The binder covered a surface of helices and loops on a helix-turn-helix domain-containing protein from Phascolarctobacterium, where nonpolar side chains lay beside several charged ones. All structures and binding effects described here were computed, and experiments might show something different.

Target sequence: MMPIEDIKRNFSETLKAIMQKHGKTQGDLVKDLNFRQATVSDWLNGKKYPRMDKIEKLANYFDISINELLLQSVTVPVPASSSLSLTQQEETHIKKYRQLDADGKEEIDDIIDVKLAKLQRKAEEDVESLG

Starting minibinder, 78 residues: GPAEDAEYARIARELFVEARREFEENKNDGLLRDPALYLYFQAIEADKGAFGEDDPAEDVRQVRELLEKFRRLRRDLQ

A model of the two together, with the target as the first chain:
């Protein structure tokens, strides 16, 4: 799997999430930012990645930082020598997780997602208070 | 024309090589990693002609500008 395709897909997912949060459609981006409909469609379908000036326009339009648009949308492979290192506590947690059935795993995944979303909202509130 | 397009493709390739080097040298720096990664992606897309803007001169100009901004940031943090 090529790293570029992962990056384009991650940006597509990020852009969709931001659009949903702000109540904006593809048509809104075309009209309000004077983008071509085919270009916005390609971004949303993970076929293209926006040039820097388009990223800046999108960030300004949504009143967010460029980093919020790039959150997990830009990932490159690390060398094999950079293997993941787990603490003993993390290893124990993984062993417990692997023992769960499919329903148990899904419930834990949901809890993790909720907790991460809560932390993200707190971080966004702190950045806004500093601005 | 075709000669101008070939010139910009060569420049985009050179900028891609420079951006890749900057990322490899700075990917473990907590302050420089994300800026270096952003530069690298912009350079990759310009090298491939993949932005879809049909303006290779502007693609190259923006990557060059971003590379210069990154190098200034690195110097300021050293």

In the starting complex, the binder's second helix supplied most of the nonpolar contacts. L37 lay against target V74, Y38 against target M52, I55 and L70, F41 against target I4 and I7, and I44 against target I4. On the same helix, Q42 hydrogen-bonded to the backbone of target P50 and M52, and E45 formed a salt bridge with target K8. The binder's following loop and third helix surrounded target R51 with F51, E53, E58, D59 and Q62.

The G52Y substitution severely compromised predicted affinity for the target. Binder G52, in the loop after the second helix, had only grazed target R36 and K48, and with tyrosine there the binder could not be placed reliably. Glycine permits backbone angles that other residues disfavor, so the loop may have needed that freedom or lacked room for a ring.

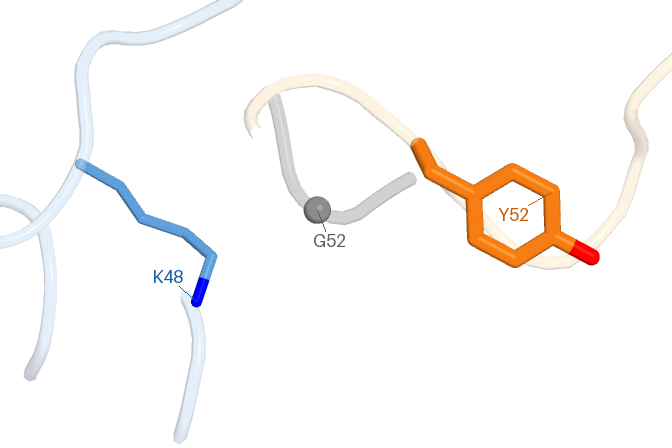
G52Y is shown near target K48 with the variant laid onto the parent pose, the old side chain in gray, the new one in orange and the target residue in blue. Each close-up shows one of several predicted models, with close polar atoms joined by dashes; some don't hold up in repeat predictions, and the text doesn't count them.

The D54Q design was dropped, as it was predicted to bind far worse. D54, in the same binder loop, had no consistent contact with the target, yet glutamine left the binding mode uncertain. The contacts did not explain the loss.

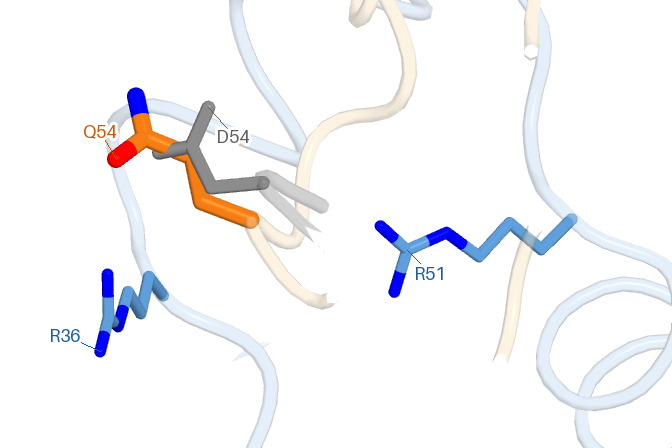
D54Q is shown with target R36 and R51.

In this binder, Y38R sharply reduced predicted binding. The tyrosine had rested on target M52, I55 and L70, whereas arginine gave no dependable complex. This nonpolar patch probably suited an aromatic ring much better than a charged group that is costly to remove from water.

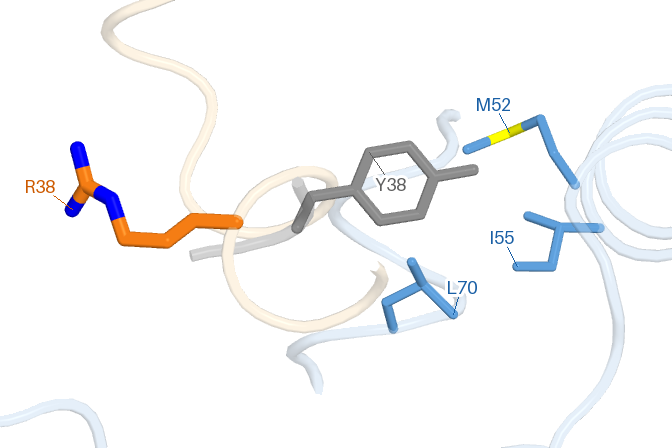
Y38R is shown with target M52, I55 and L70.

The D55W substitution greatly weakened modelled affinity. Binder loop residue D55 had made only marginal contact with target R51, and the tryptophan design had no well-defined position on the target. Losing a negative charge near the arginine, adding bulk to the loop, or both could have been responsible.

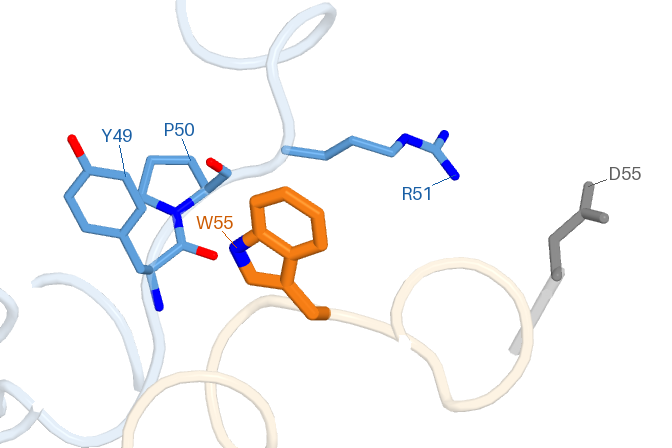
D55W is shown on the parent pose with target Y49, P50 and R51.

The K48Y design was discarded, with far weaker computed binding. Binder K48, on the second helix, had just brushed target I4, and tyrosine yielded no trustworthy arrangement of the two chains. So slight a contact did not account for so large an effect.

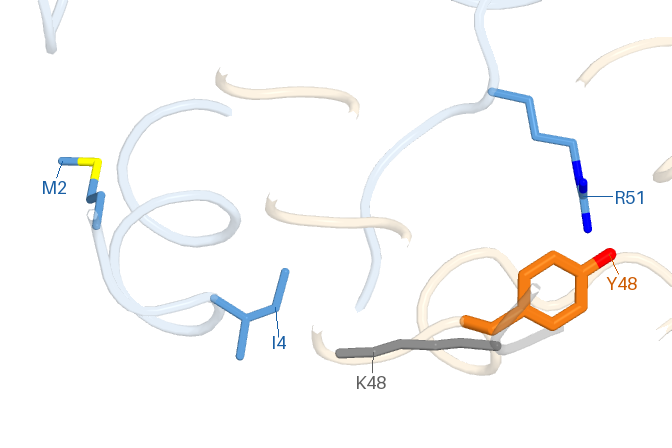
Binder K48Y is shown with target M2, I4 and R51.

On the same helix, I44L boosted predicted binding, and this design became the parent sequence. Leucine lay against target I4 just as isoleucine had, while the binder shifted on the target. The two residues share a size but branch at different carbons, so the gain may have come from a better fit or from leucine's greater preference for helices.

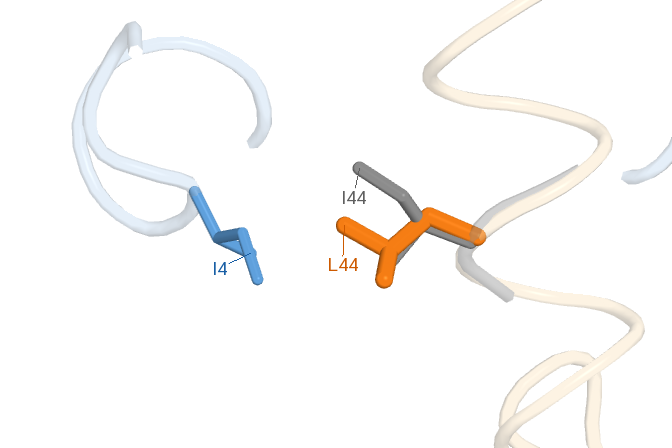
I44L is shown with target I4, the previous binder superimposed on the new pose.

The E58F substitution, made on this new parent, cut predicted affinity steeply. E58, on the binder's third helix, had lightly touched target R51, and with phenylalanine the complex was poorly defined. The glutamate may have offered a favorable charge near the arginine even without a salt bridge.

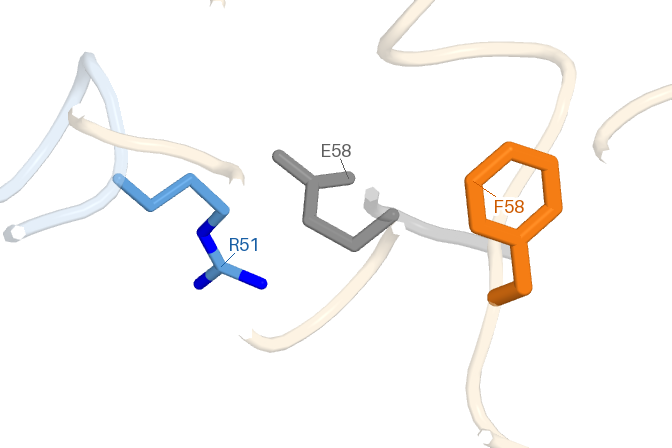
E58F is shown on the parent pose with target R51.

The D55Q design was set aside because it was expected to bind far worse. The aspartate's slight contact with target R51 again gave way to an uncertain binding mode. Glutamine is polar and much smaller than tryptophan, so the two results together pointed to a need for aspartate's charge or its influence on loop shape, more than to bulk alone.

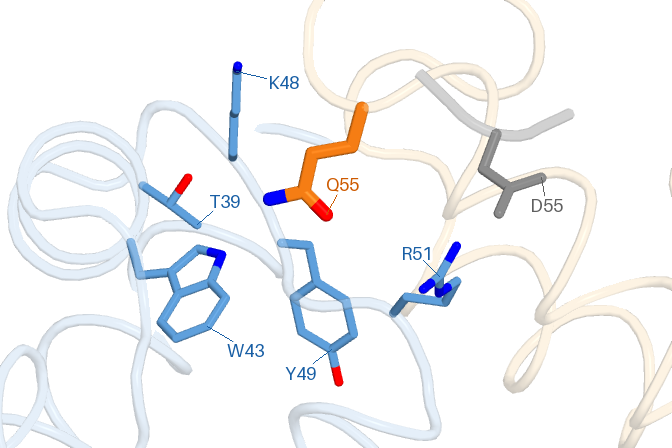
D55Q is shown on the parent pose with target T39, W43, K48, Y49 and R51.

In the binder's first helix, F23Y improved modelled binding and was carried forward, making I44L+F23Y the parent sequence. Phenylalanine had made no lasting contact with the target, whereas tyrosine rested against target M1. The added hydroxyl lengthens the side chain and makes its tip polar, which may have suited a partly exposed site beside the target's N-terminus.

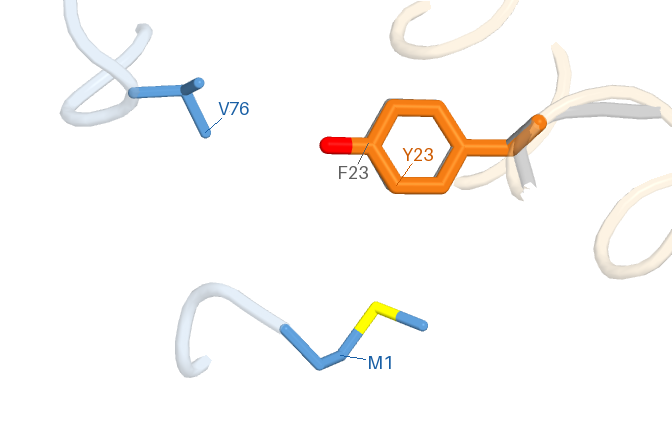
F23Y is shown with target M1 and V76, the previous binder superimposed on the new pose.

The D76A substitution strongly compromised computed affinity. Neither aspartate nor alanine at this site, near the end of the binder's third helix, kept a steady contact with the target. The interface therefore offered no explanation, although an indirect effect through the binder's fold or charge was possible.

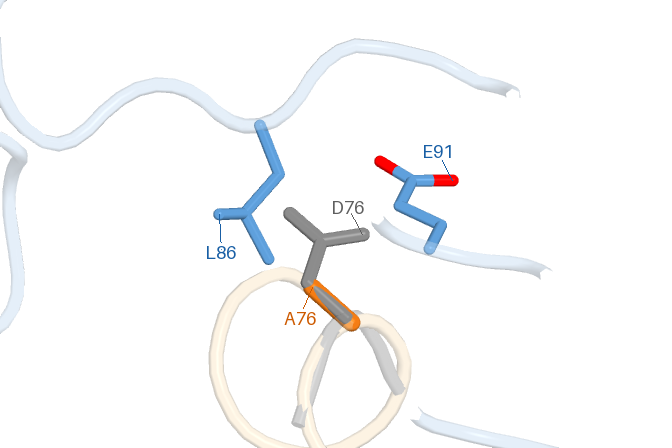
D76A is shown with target L86 and E91, the previous binder superimposed on the new pose.

The D59E design was dropped, its predicted binding being far poorer. D59, on the binder's third helix, had formed a salt bridge with target R51, and with glutamate no reliable complex emerged. Because the charge was unchanged and the side chain only one methylene longer, the site appeared to depend on the exact placement of the carboxylate.

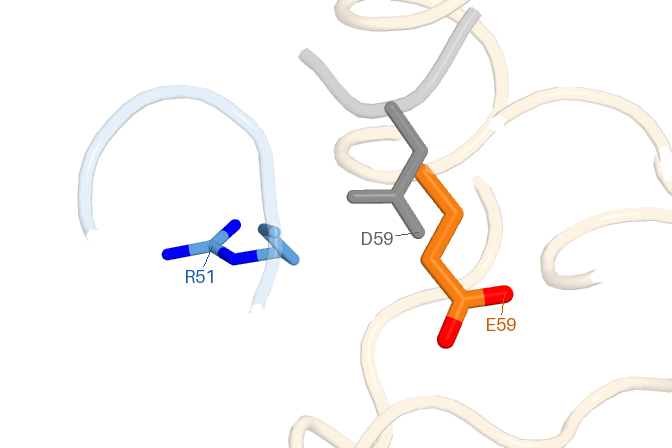
D59E is shown with target R51.

At the neighboring position, E58A greatly reduced expected binding. In this parent, binder E58 lay against target R51, and the alanine design could not be positioned with confidence. Both a small and a large nonpolar replacement had now fared badly, which suggested that the site relied on glutamate's charge or polarity.

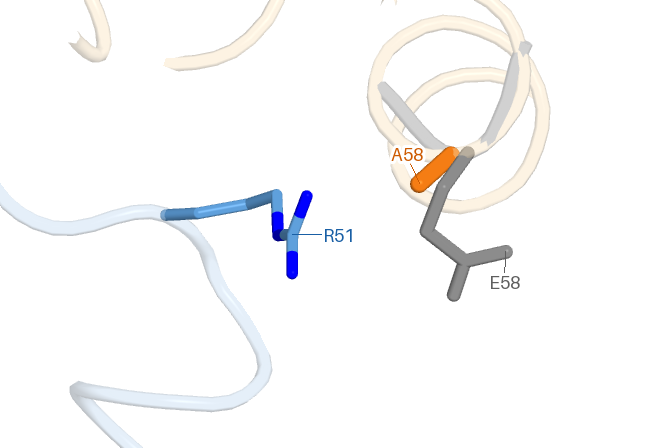
E58A is shown on the parent pose with target R51.

The E45A substitution greatly boosted predicted affinity, and I44L+F23Y+E45A became the parent sequence. Binder E45 had touched target I4 and formed a salt bridge with target K8. Alanine gave up both and settled against target Y49 as the binder shifted. Elsewhere on the second helix, D34 gained a hydrogen bond to target N67, L37 reached target L71 and Y38 reached target I66, while F41 lost contact with target I4. The small side chain probably let the helix seat itself more favorably, outweighing the lost salt bridge.

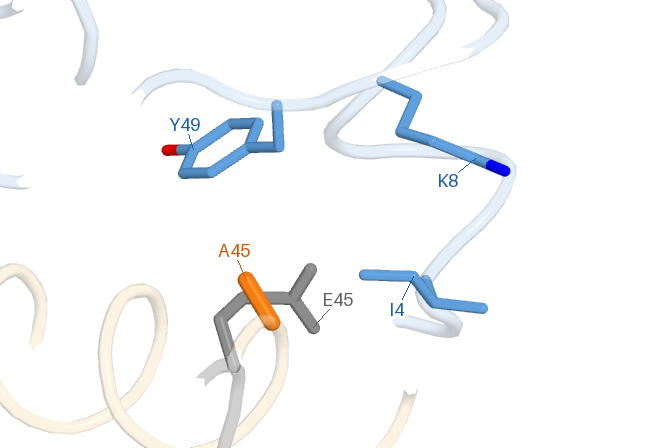
E45A is shown with target I4, K8 and Y49.

The N28Y design brought no clear gain or loss in predicted binding and was not retained. Binder N28, in the loop after the first helix, had grazed target P79, and tyrosine found no steady partner. Binder E53 gained a salt bridge with target K54 while binder Q62 lost a hydrogen bond to target D53, changes that may have offset each other.

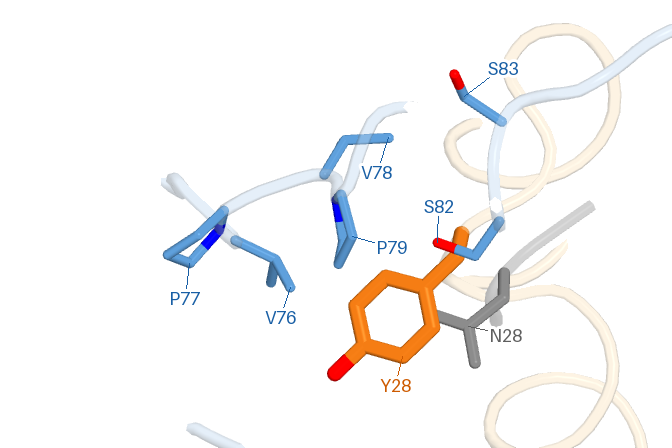
N28Y is shown with target V76, P77, V78, P79, S82 and S83.

In the loop after the second helix, A50D left modelled binding about the same, so the parent sequence stood. Aspartate preserved alanine's contact with target I4 and its backbone-to-backbone hydrogen bond with target Y49. The binder shifted, with D50 forming a salt bridge to target K8 and E53 forming one to target K54. However, D50 also came close to target E5, and repulsion between the two acids may have cancelled the benefit.

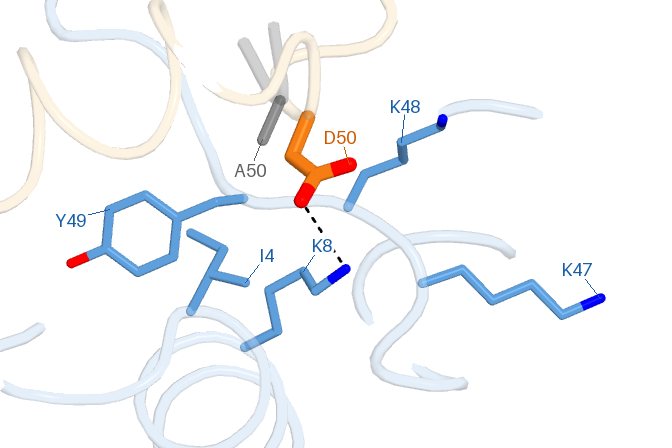
A50D is shown with target I4, K8, K47, K48 and Y49.

The E65D substitution spared predicted affinity without improving it and was not carried forward. Either acid at this site on the binder's third helix only skimmed target M52. That methionine gained contact with binder Y38 and lost it with binder Q62, and binder L37 parted from target V74. The position seemed peripheral enough to accept a shorter side chain.

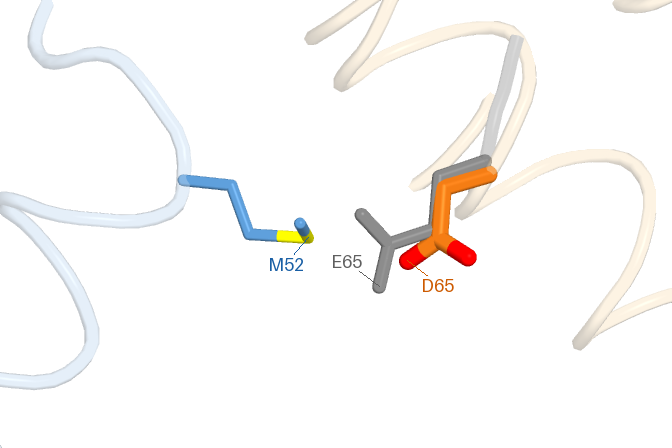
E65D is shown with target M52.

The L44M design was computed to bind about as well as the parent sequence, which was kept. Methionine maintained the contact with target I4 and extended to target P3, while binder L37 lost contact with target V74. The site apparently accepted either flexible nonpolar side chain, with no net benefit from the longer reach.

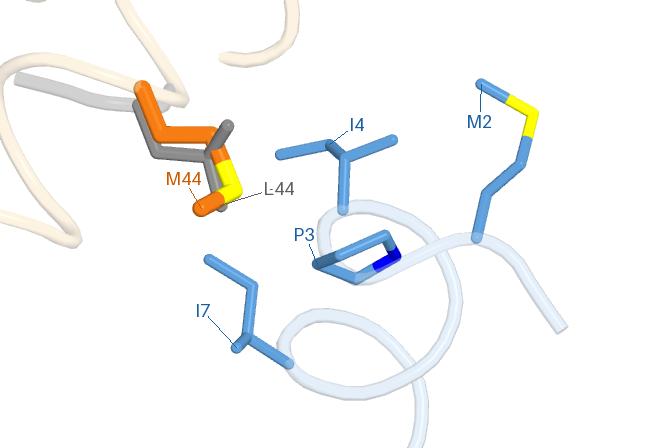
L44M is shown with target M2, P3, I4 and I7.

The best design overall was F23Y+I44L+E45A, which had a confidently modelled interface and was predicted to bind far better than the starting minibinder.

Final sequence: GPAEDAEYARIARELFVEARREYEENKNDGLLRDPALYLYFQALAADKGAFGEDDPAEDVRQVRELLEKFRRLRRDLQ

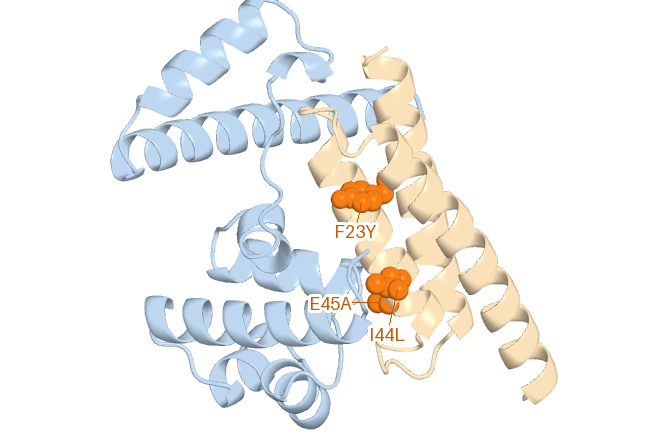
The whole final complex is shown with the target in pale blue, the binder in pale orange and the side chains of F23Y+I44L+E45A as orange spheres.

Taken together, the predictions favored a binder whose second helix presented a largely nonpolar face to the target. This meant an aromatic Y38 against target I55, I66 and L70, leucine or methionine at position 44 against target I4, and a small alanine at position 45 against target Y49. Binder L37 and F41 extended that face, and D34, Q42 and Q62 added hydrogen bonds, although none of these was varied. Tyrosine was preferred to phenylalanine at binder position 23, even though target M1 was contacted by binder R20 and Y40 in the final complex.

Around target R51, the predictions favored acidic binder residues, namely aspartate at 55, glutamate at 58 and specifically the shorter aspartate at 59. They disfavored arginine at binder position 38, tyrosine in place of K48 or G52, and the neutral replacements tried for D54 and D76, so a residue with little target contact was not necessarily free to change. A salt bridge to target K8 brought no net predicted advantage from binder position 45 or 50, and close nonpolar packing appeared to matter more on that part of the surface.